# Substitutions in a minibinder against the streptococcal ATP synthase delta chain

The target was the ATP synthase delta chain from Streptococcus, possibly just one domain of it.

Target sequence: MDKKTVKVIEKYSMPFVQLVLEKGEEDRIFSDLTQIKQVAEETGLPSFLKKVAVDESDKEKTIAFFQDSVSPLLQNLIQVLAYNHRANLFYDVLVDCLNRLEKETNRFEVTITSAHPLTDEQKSRLLPLIEKKCL

Starting binder: MSRLRRALRRMAQMAMEMIERGGSGAEIAIAAFRRVVAIYVEHMRFRALFGEDDDEEEERRRRRR

Structure prediction before any mutation:
């Protein structure tokens, strides 16, 4: 993926993740993003959205199917991508949002661990994320 | 893997192959792909609210004699 495309993706993902963290909605958004990513990968949606033979309106209508199933912040992101004719970047933006959210959660979880011990159940859910995100 | 999820994935793959081939069937294939995505999204909502264990449990019962 070239540097121009990466910058366009970041124009959406960076402010979106920052807003999610400011509103304290990271758990809901993480769940929504994970589920959308799974649907996209199982159906081949990323390839569909990049096909030149597929009209932009069909791409936009397809990503719109997710709007009623996700939280309002993610609804707004999907609407912005459709409005700006960036449906082809939908999967890439979602993945970058997931990566950024995991990174910020890992940093947040490390701070909490140093201040207060977590229960064994909380540790077992979080430890894989911490190991993956301690960079 | 549930029977519904496998059928939807197969339908999505077939539709994508028809889109790649082009020709007169491409518009129908595009609509079919979009329909598969719509059904997946509805199933995702349903699973998030009620879980998915019922499909796997029913499949196990059918395979037992």

Every structure and every effect on binding described here was computed, not measured.

## Around target K51 and F65

The first design combined E20Q+A38I+A48S and came out far behind the starting binder in the prediction. Originally, binder E20 on helix 1 lay against target K51 and formed a salt bridge with it. On helix 2, binder A38 rested on target F65, and binder A48 grazed target Q35. The variant could not be placed reliably on the target, so it had no new contacts to read. Removing the charge opposite the lysine or crowding the phenylalanine with a branched isoleucine were both plausible causes, but neither was tested alone.

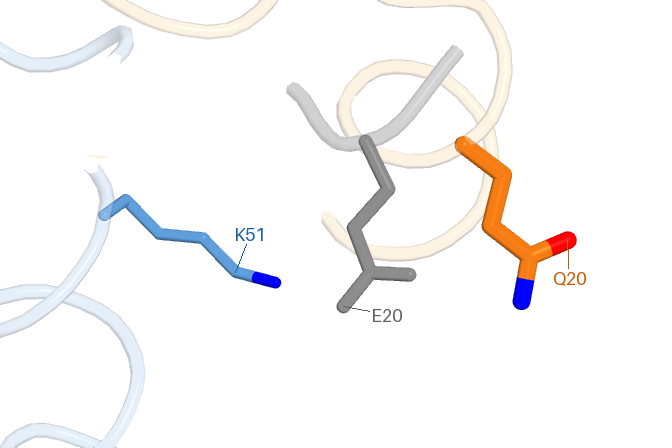
Overlay of binder E20Q beside target K51, with the old side chain in gray, the new one in orange and target residues in blue. Throughout, dashed lines are the polar contacts of just the one model drawn; the discussion ignores those that don't recur across predictions.

E20D, also made on the starting binder, came out ahead in the prediction. Aspartate carries the same charge on a side chain one carbon shorter, and it kept the salt bridge to target K51 while giving up the packing against it. Elsewhere, binder Y40 lost its hydrogen bond to target E42. The contacts alone did not explain the gain, though a less flexible side chain may cost less to hold in an ion pair. This became the working design.

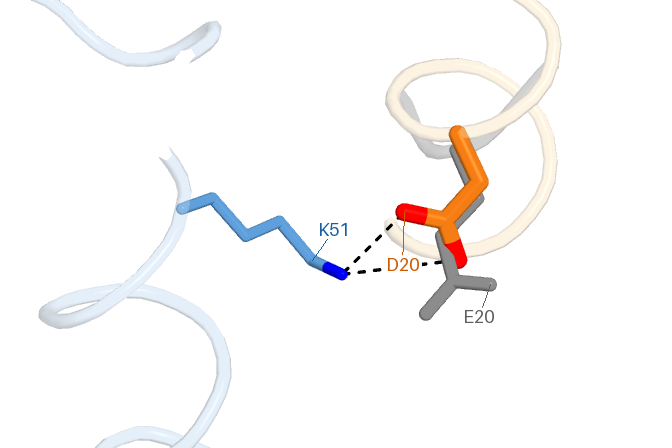
Overlay of the binder substitution E20D next to target K51.

Adding R9L+R34V+A38R was expected to help as well. On helix 1, binder R9 had only brushed target E42, whereas L9 settled against target E42 and T43. On helix 2, binder R34 had made a salt bridge to target D58 and leaned on target K61 and T62. The valine kept the threonine contact and exchanged the charged partners for target F48 and F65. Binder R38 lay against target F65, as the alanine had.

Binder Y40 also regained its hydrogen bond to target E42, while binder M16 lost target S47 and binder V37 lost target T62 and F66. Nonpolar packing at positions 9 and 34 may have outweighed the lost salt bridge, but no single substitution could take the credit. All three joined E20D in the working design.

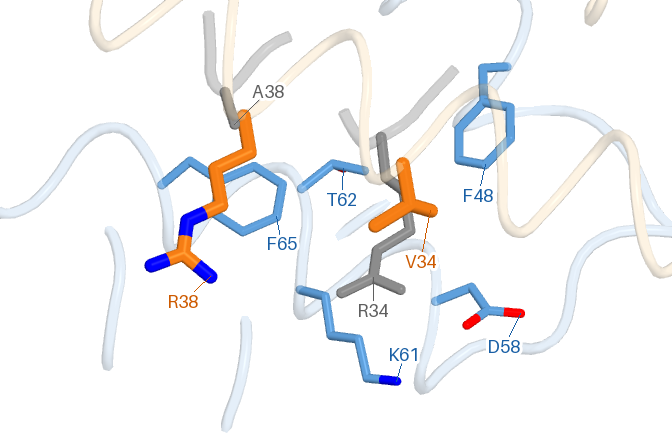
Binder R34V+A38R among target F48, D58, K61, T62 and F65.

## The target's V39–T43 stretch and the neighboring F65–S69 patch

With R38K+Y40R+R45E, the prediction put the design far behind the working design. Binder Y40 had been doing two jobs, covering target V39 and T43 and hydrogen bonding to target E42. Binder R38 and R45 had rested on target F65 and S69, respectively. No dependable binding mode emerged afterward. An arginine near a glutamate can look attractive, but it is a poor stand-in for an aromatic ring over a valine. That made Y40R a reasonable suspect, although the charge reversal at position 45 could also have contributed.

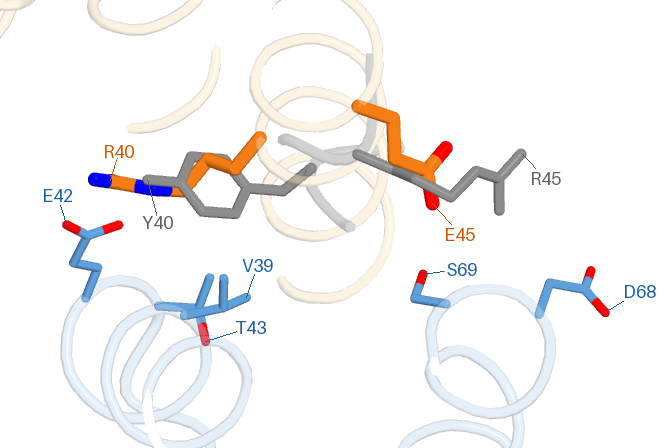
Overlay of binder Y40R+R45E with target V39, E42, T43, D68 and S69.

The single substitution L9Y was expected to hurt. Leucine had fitted against both target E42 and T43, while tyrosine made only glancing contact with the glutamate. On the other helix, binder V34 also lost its contact with target F48. The larger residue thus gave less packing, which suggested that a long, rigid ring could not settle where leucine did. The working design kept L9.

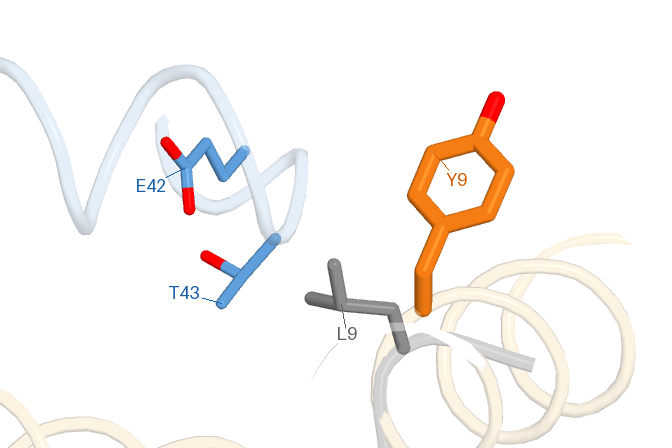
Binder L9Y facing target E42 and T43.

V41I came out about level in the prediction. Both valine and isoleucine at this helix 2 position sat against target F65 and F66, and the nearby binder V37 lost its contact with target F65. The aromatic patch seemed to tolerate an extra carbon on a branched, nonpolar side chain without rewarding it, so valine stayed.

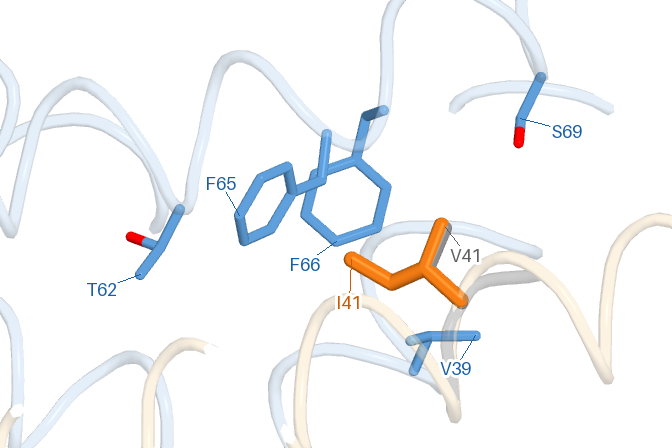
Binder V41I with target V39, T62, F65, F66 and S69 around it.

Next came R38L+Y40A+R45K, which was expected to hurt badly. The earlier contacts were binder R38 with target F65, binder Y40 with target V39, E42 and T43, and binder R45 with target S69. The variant's placement was too uncertain to say what replaced them. Leucine beside a phenylalanine and lysine in place of arginine are chemically reasonable choices, whereas alanine removes both the tyrosine's ring and its hydroxyl. Suspicion again fell on position 40, with the caveat that the same two arginines had changed alongside it.

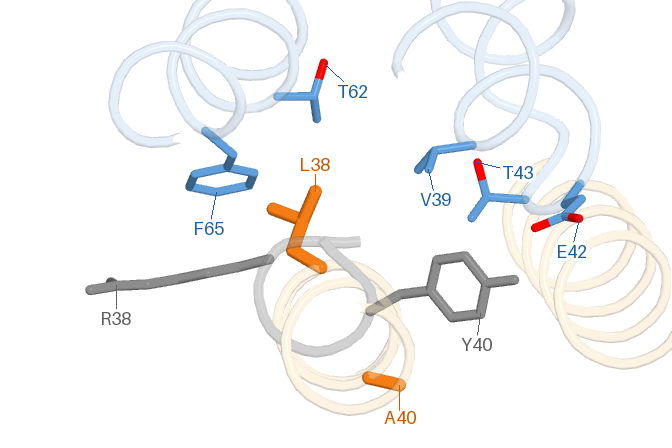
Overlay of binder Y40A+R38L near target V39, E42, T43, T62 and F65.

The design carrying L9R+A12E+R38K fell far behind in the prediction. Binder L9 had covered target E42 and T43, binder A12 had just reached target T43, and binder R38 had lain on target F65. The new sequence gave no trustworthy arrangement with the target. Arginine at position 9 had been compatible with a modelled complex in the starting binder, so that reversion seemed an incomplete explanation. A12E may have added to the damage by putting a larger, negative side chain close to the target's acidic E42.

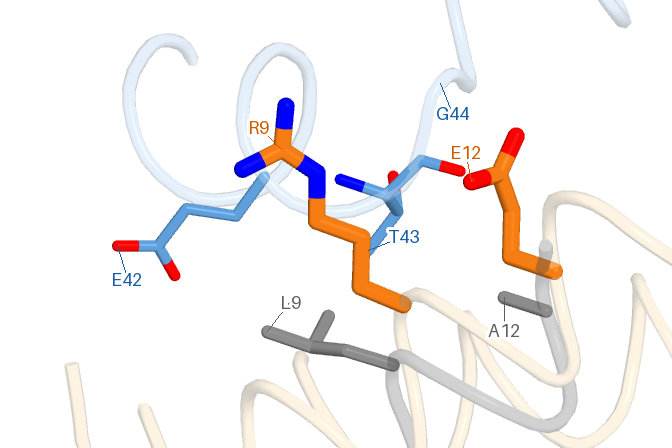
Binder L9R+A12E opposite target E42, T43 and G44.

## The binder's tail and helix 1 near target E42

R65Q, at the binder's C-terminus, made essentially no difference to the prediction. Neither arginine nor glutamine held a lasting contact with the target from this loop, which fitted the neutral result. The substitution was not carried forward.

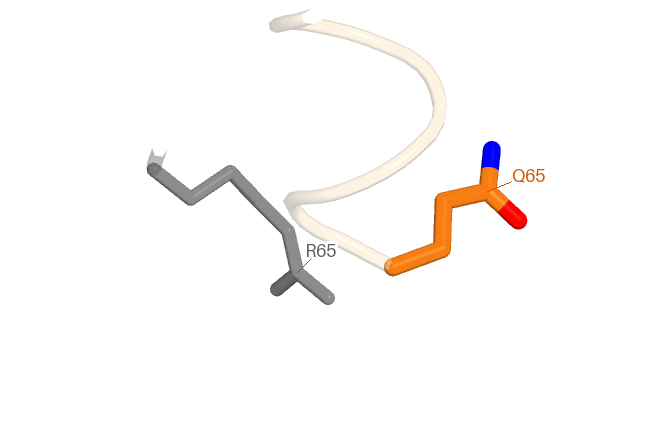
Overlay of binder R65Q, with no target residue close enough to draw.

L9P was expected to hurt a great deal. In place of leucine's packing against target E42 and T43, proline only skimmed the glutamate, and the salt bridge from binder R5 to target E42 disappeared. New contacts from binder A12 to target T43 and from binder M44 to target Q35 did not compensate. Proline lacks the backbone NH needed for helical hydrogen bonding, so it probably disturbed this part of helix 1 as well as removing a useful side chain.

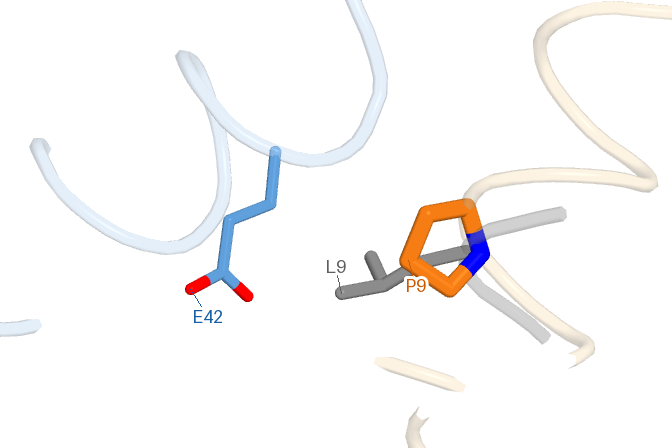
Overlay of binder L9P beside target E42.

R5P+Y40F+R45A came out behind the working design in the prediction. Binder position 5 went from a salt bridge with target E42 to no consistent contact. Binder F40 still lay on target T43, but it lost target V39 and had no hydroxyl to offer target E42. Binder A45 hardly reached target S69, where the arginine had rested, while binder M44 picked up target Q35.

Both polar links to the target's E42 were therefore gone, a plausible reason for the drop. This design still had a definite placement, unlike those containing Y40R or Y40A. That hinted at the value of a ring, though the accompanying substitutions differed.

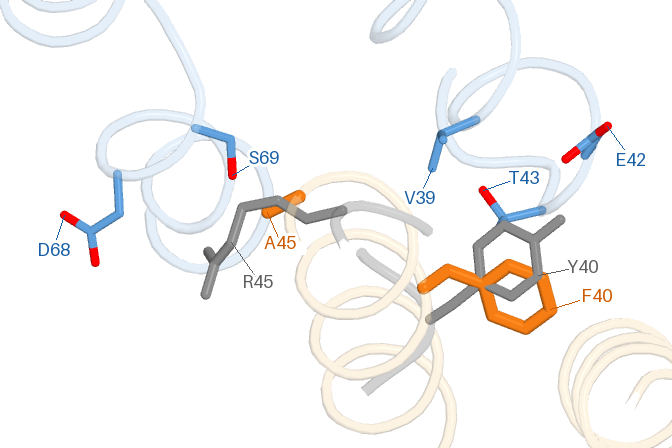
Binder Y40F+R45A with target V39, E42, T43, D68 and S69.

M18E was expected neither to help nor to hurt. Although it sat on helix 1, binder position 18 had no persistent target partner as either methionine or glutamate. The new charge was presumably tolerated because it lay outside the contact face. The working design retained methionine.

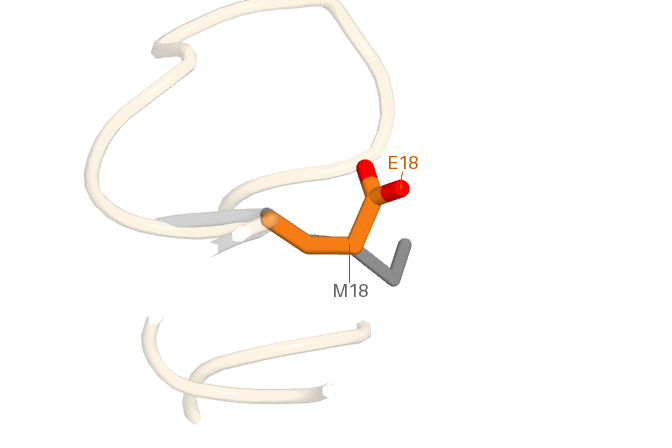
Binder M18E, with no target residue near enough to be shown.

## Along the binder's helices 2 and 3

The prediction placed L9K+V37Y+Y40K far behind. Binder L9 and Y40 had together covered target V39, E42 and T43, and binder V37 had sat against target F65. The variant found no convincing position on the target. Two lysines might have complemented the target's glutamate, but they replaced much of the nonpolar surface facing that stretch, and tyrosine may have been too bulky for position 37. These effects could not be separated.

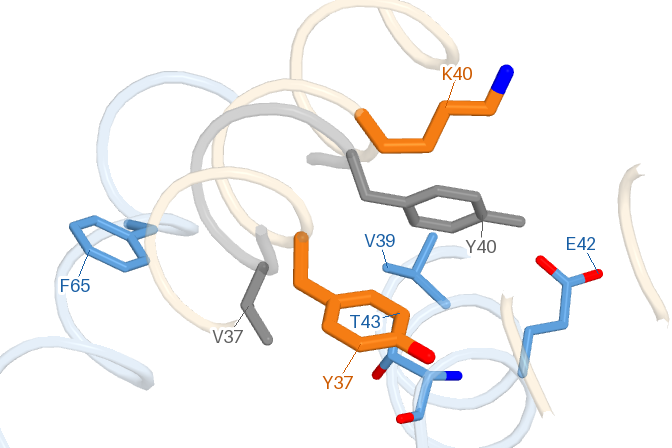
Overlay of binder Y40K+V37Y near target V39, E42, T43 and F65.

I30R+R45H+A48F was expected to hurt. Binder I30 had nestled among target F48, V54 and D58, but arginine kept only the valine contact and formed no salt bridge with the aspartate. The other changes added interactions: binder H45 stayed against target S69 and hydrogen bonded to it, and binder F48 lay on target Q35 and V39, where alanine had only grazed the glutamine. Binder V34 also gained target D58. Since the design fell behind despite these additions, the lost packing at position 30 was the likeliest cause, though it was not isolated.

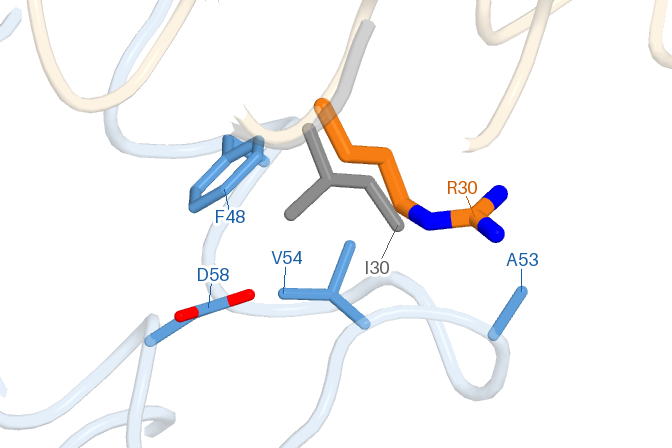
Binder I30R beside target F48, A53, V54 and D58.

R63A on helix 3 left the prediction about where it was and was not kept. Neither side chain engaged the target consistently. Together with R65Q, this suggested that these arginines near the binder's C-terminus individually contributed little to predicted binding.

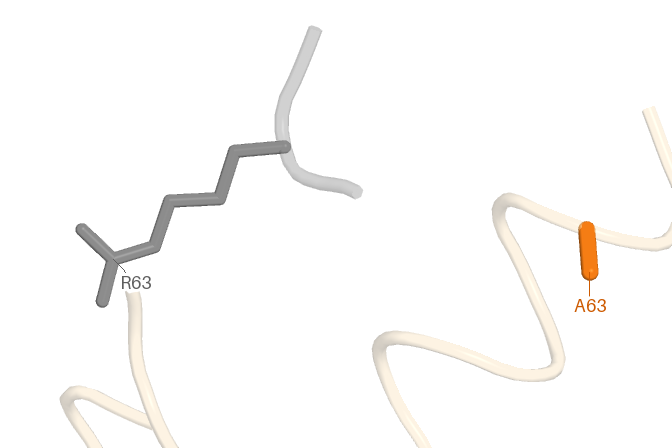
Overlay of binder R63A, with no target residue within drawing distance.

V34L+R38T+V41Y came out far behind in the prediction. Binder V34 had touched target F48, T62 and F65, whereas leucine met target K61 and T62 and left both rings. Binder T38 preserved the arginine's contact with target F65. Binder Y41 kept the valine's partners, target F65 and F66, and extended to target I36, V39 and S69. Meanwhile, binder V37 switched from target F65 to T43, and binder M44 gained target Q38. The larger side chains may have shifted helix 2 out of its close fit, so the tyrosine's wider reach did not necessarily mean better packing.

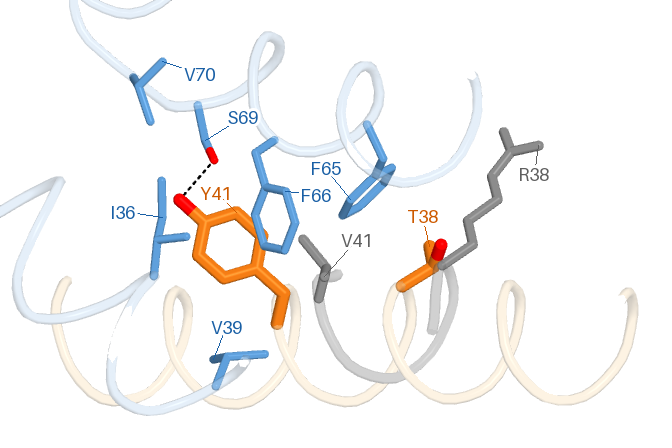
Binder V41Y+R38T among target I36, V39, F65, F66, S69 and V70.

## The whole interface

The best design carried R9L+E20D+R34V+A38R. It came out far ahead of the starting binder in the prediction, with a confidently modelled interface.

Final binder: MSRLRRALLRMAQMAMEMIDRGGSGAEIAIAAFVRVVRIYVEHMRFRALFGEDDDEEEERRRRRR

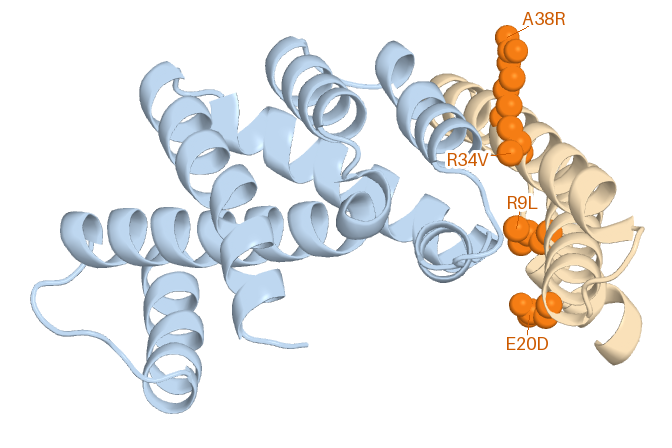
The final complex, with the target in pale blue, the binder in pale orange and the side chains that differ from the start as orange spheres.

The predictions favored a nonpolar helix 2 face, with compact, branched side chains at binder I30, V34, V37 and V41 over the surface containing target F48, F65 and F66. Binder F33, M16 and I19 also met target F48, and binder M44 met target V39, but these were never varied. Binder R38 and R45 lay on target F65 and S69, and their individual value remained unresolved.

Around target V39, E42 and T43, the favored binder combination was leucine at 9, the ring and hydroxyl of tyrosine at 40, and a salt-bridging arginine at 5. Opposite target K51, aspartate was preferred to glutamate at binder position 20.

The clearest things to avoid were proline or tyrosine at binder position 9. On the weaker evidence of combined substitutions, the predictions also disfavored replacing Y40, neutralizing position 20, putting a charge at 12 or 30, and placing bulky aromatic residues at 37 or 41.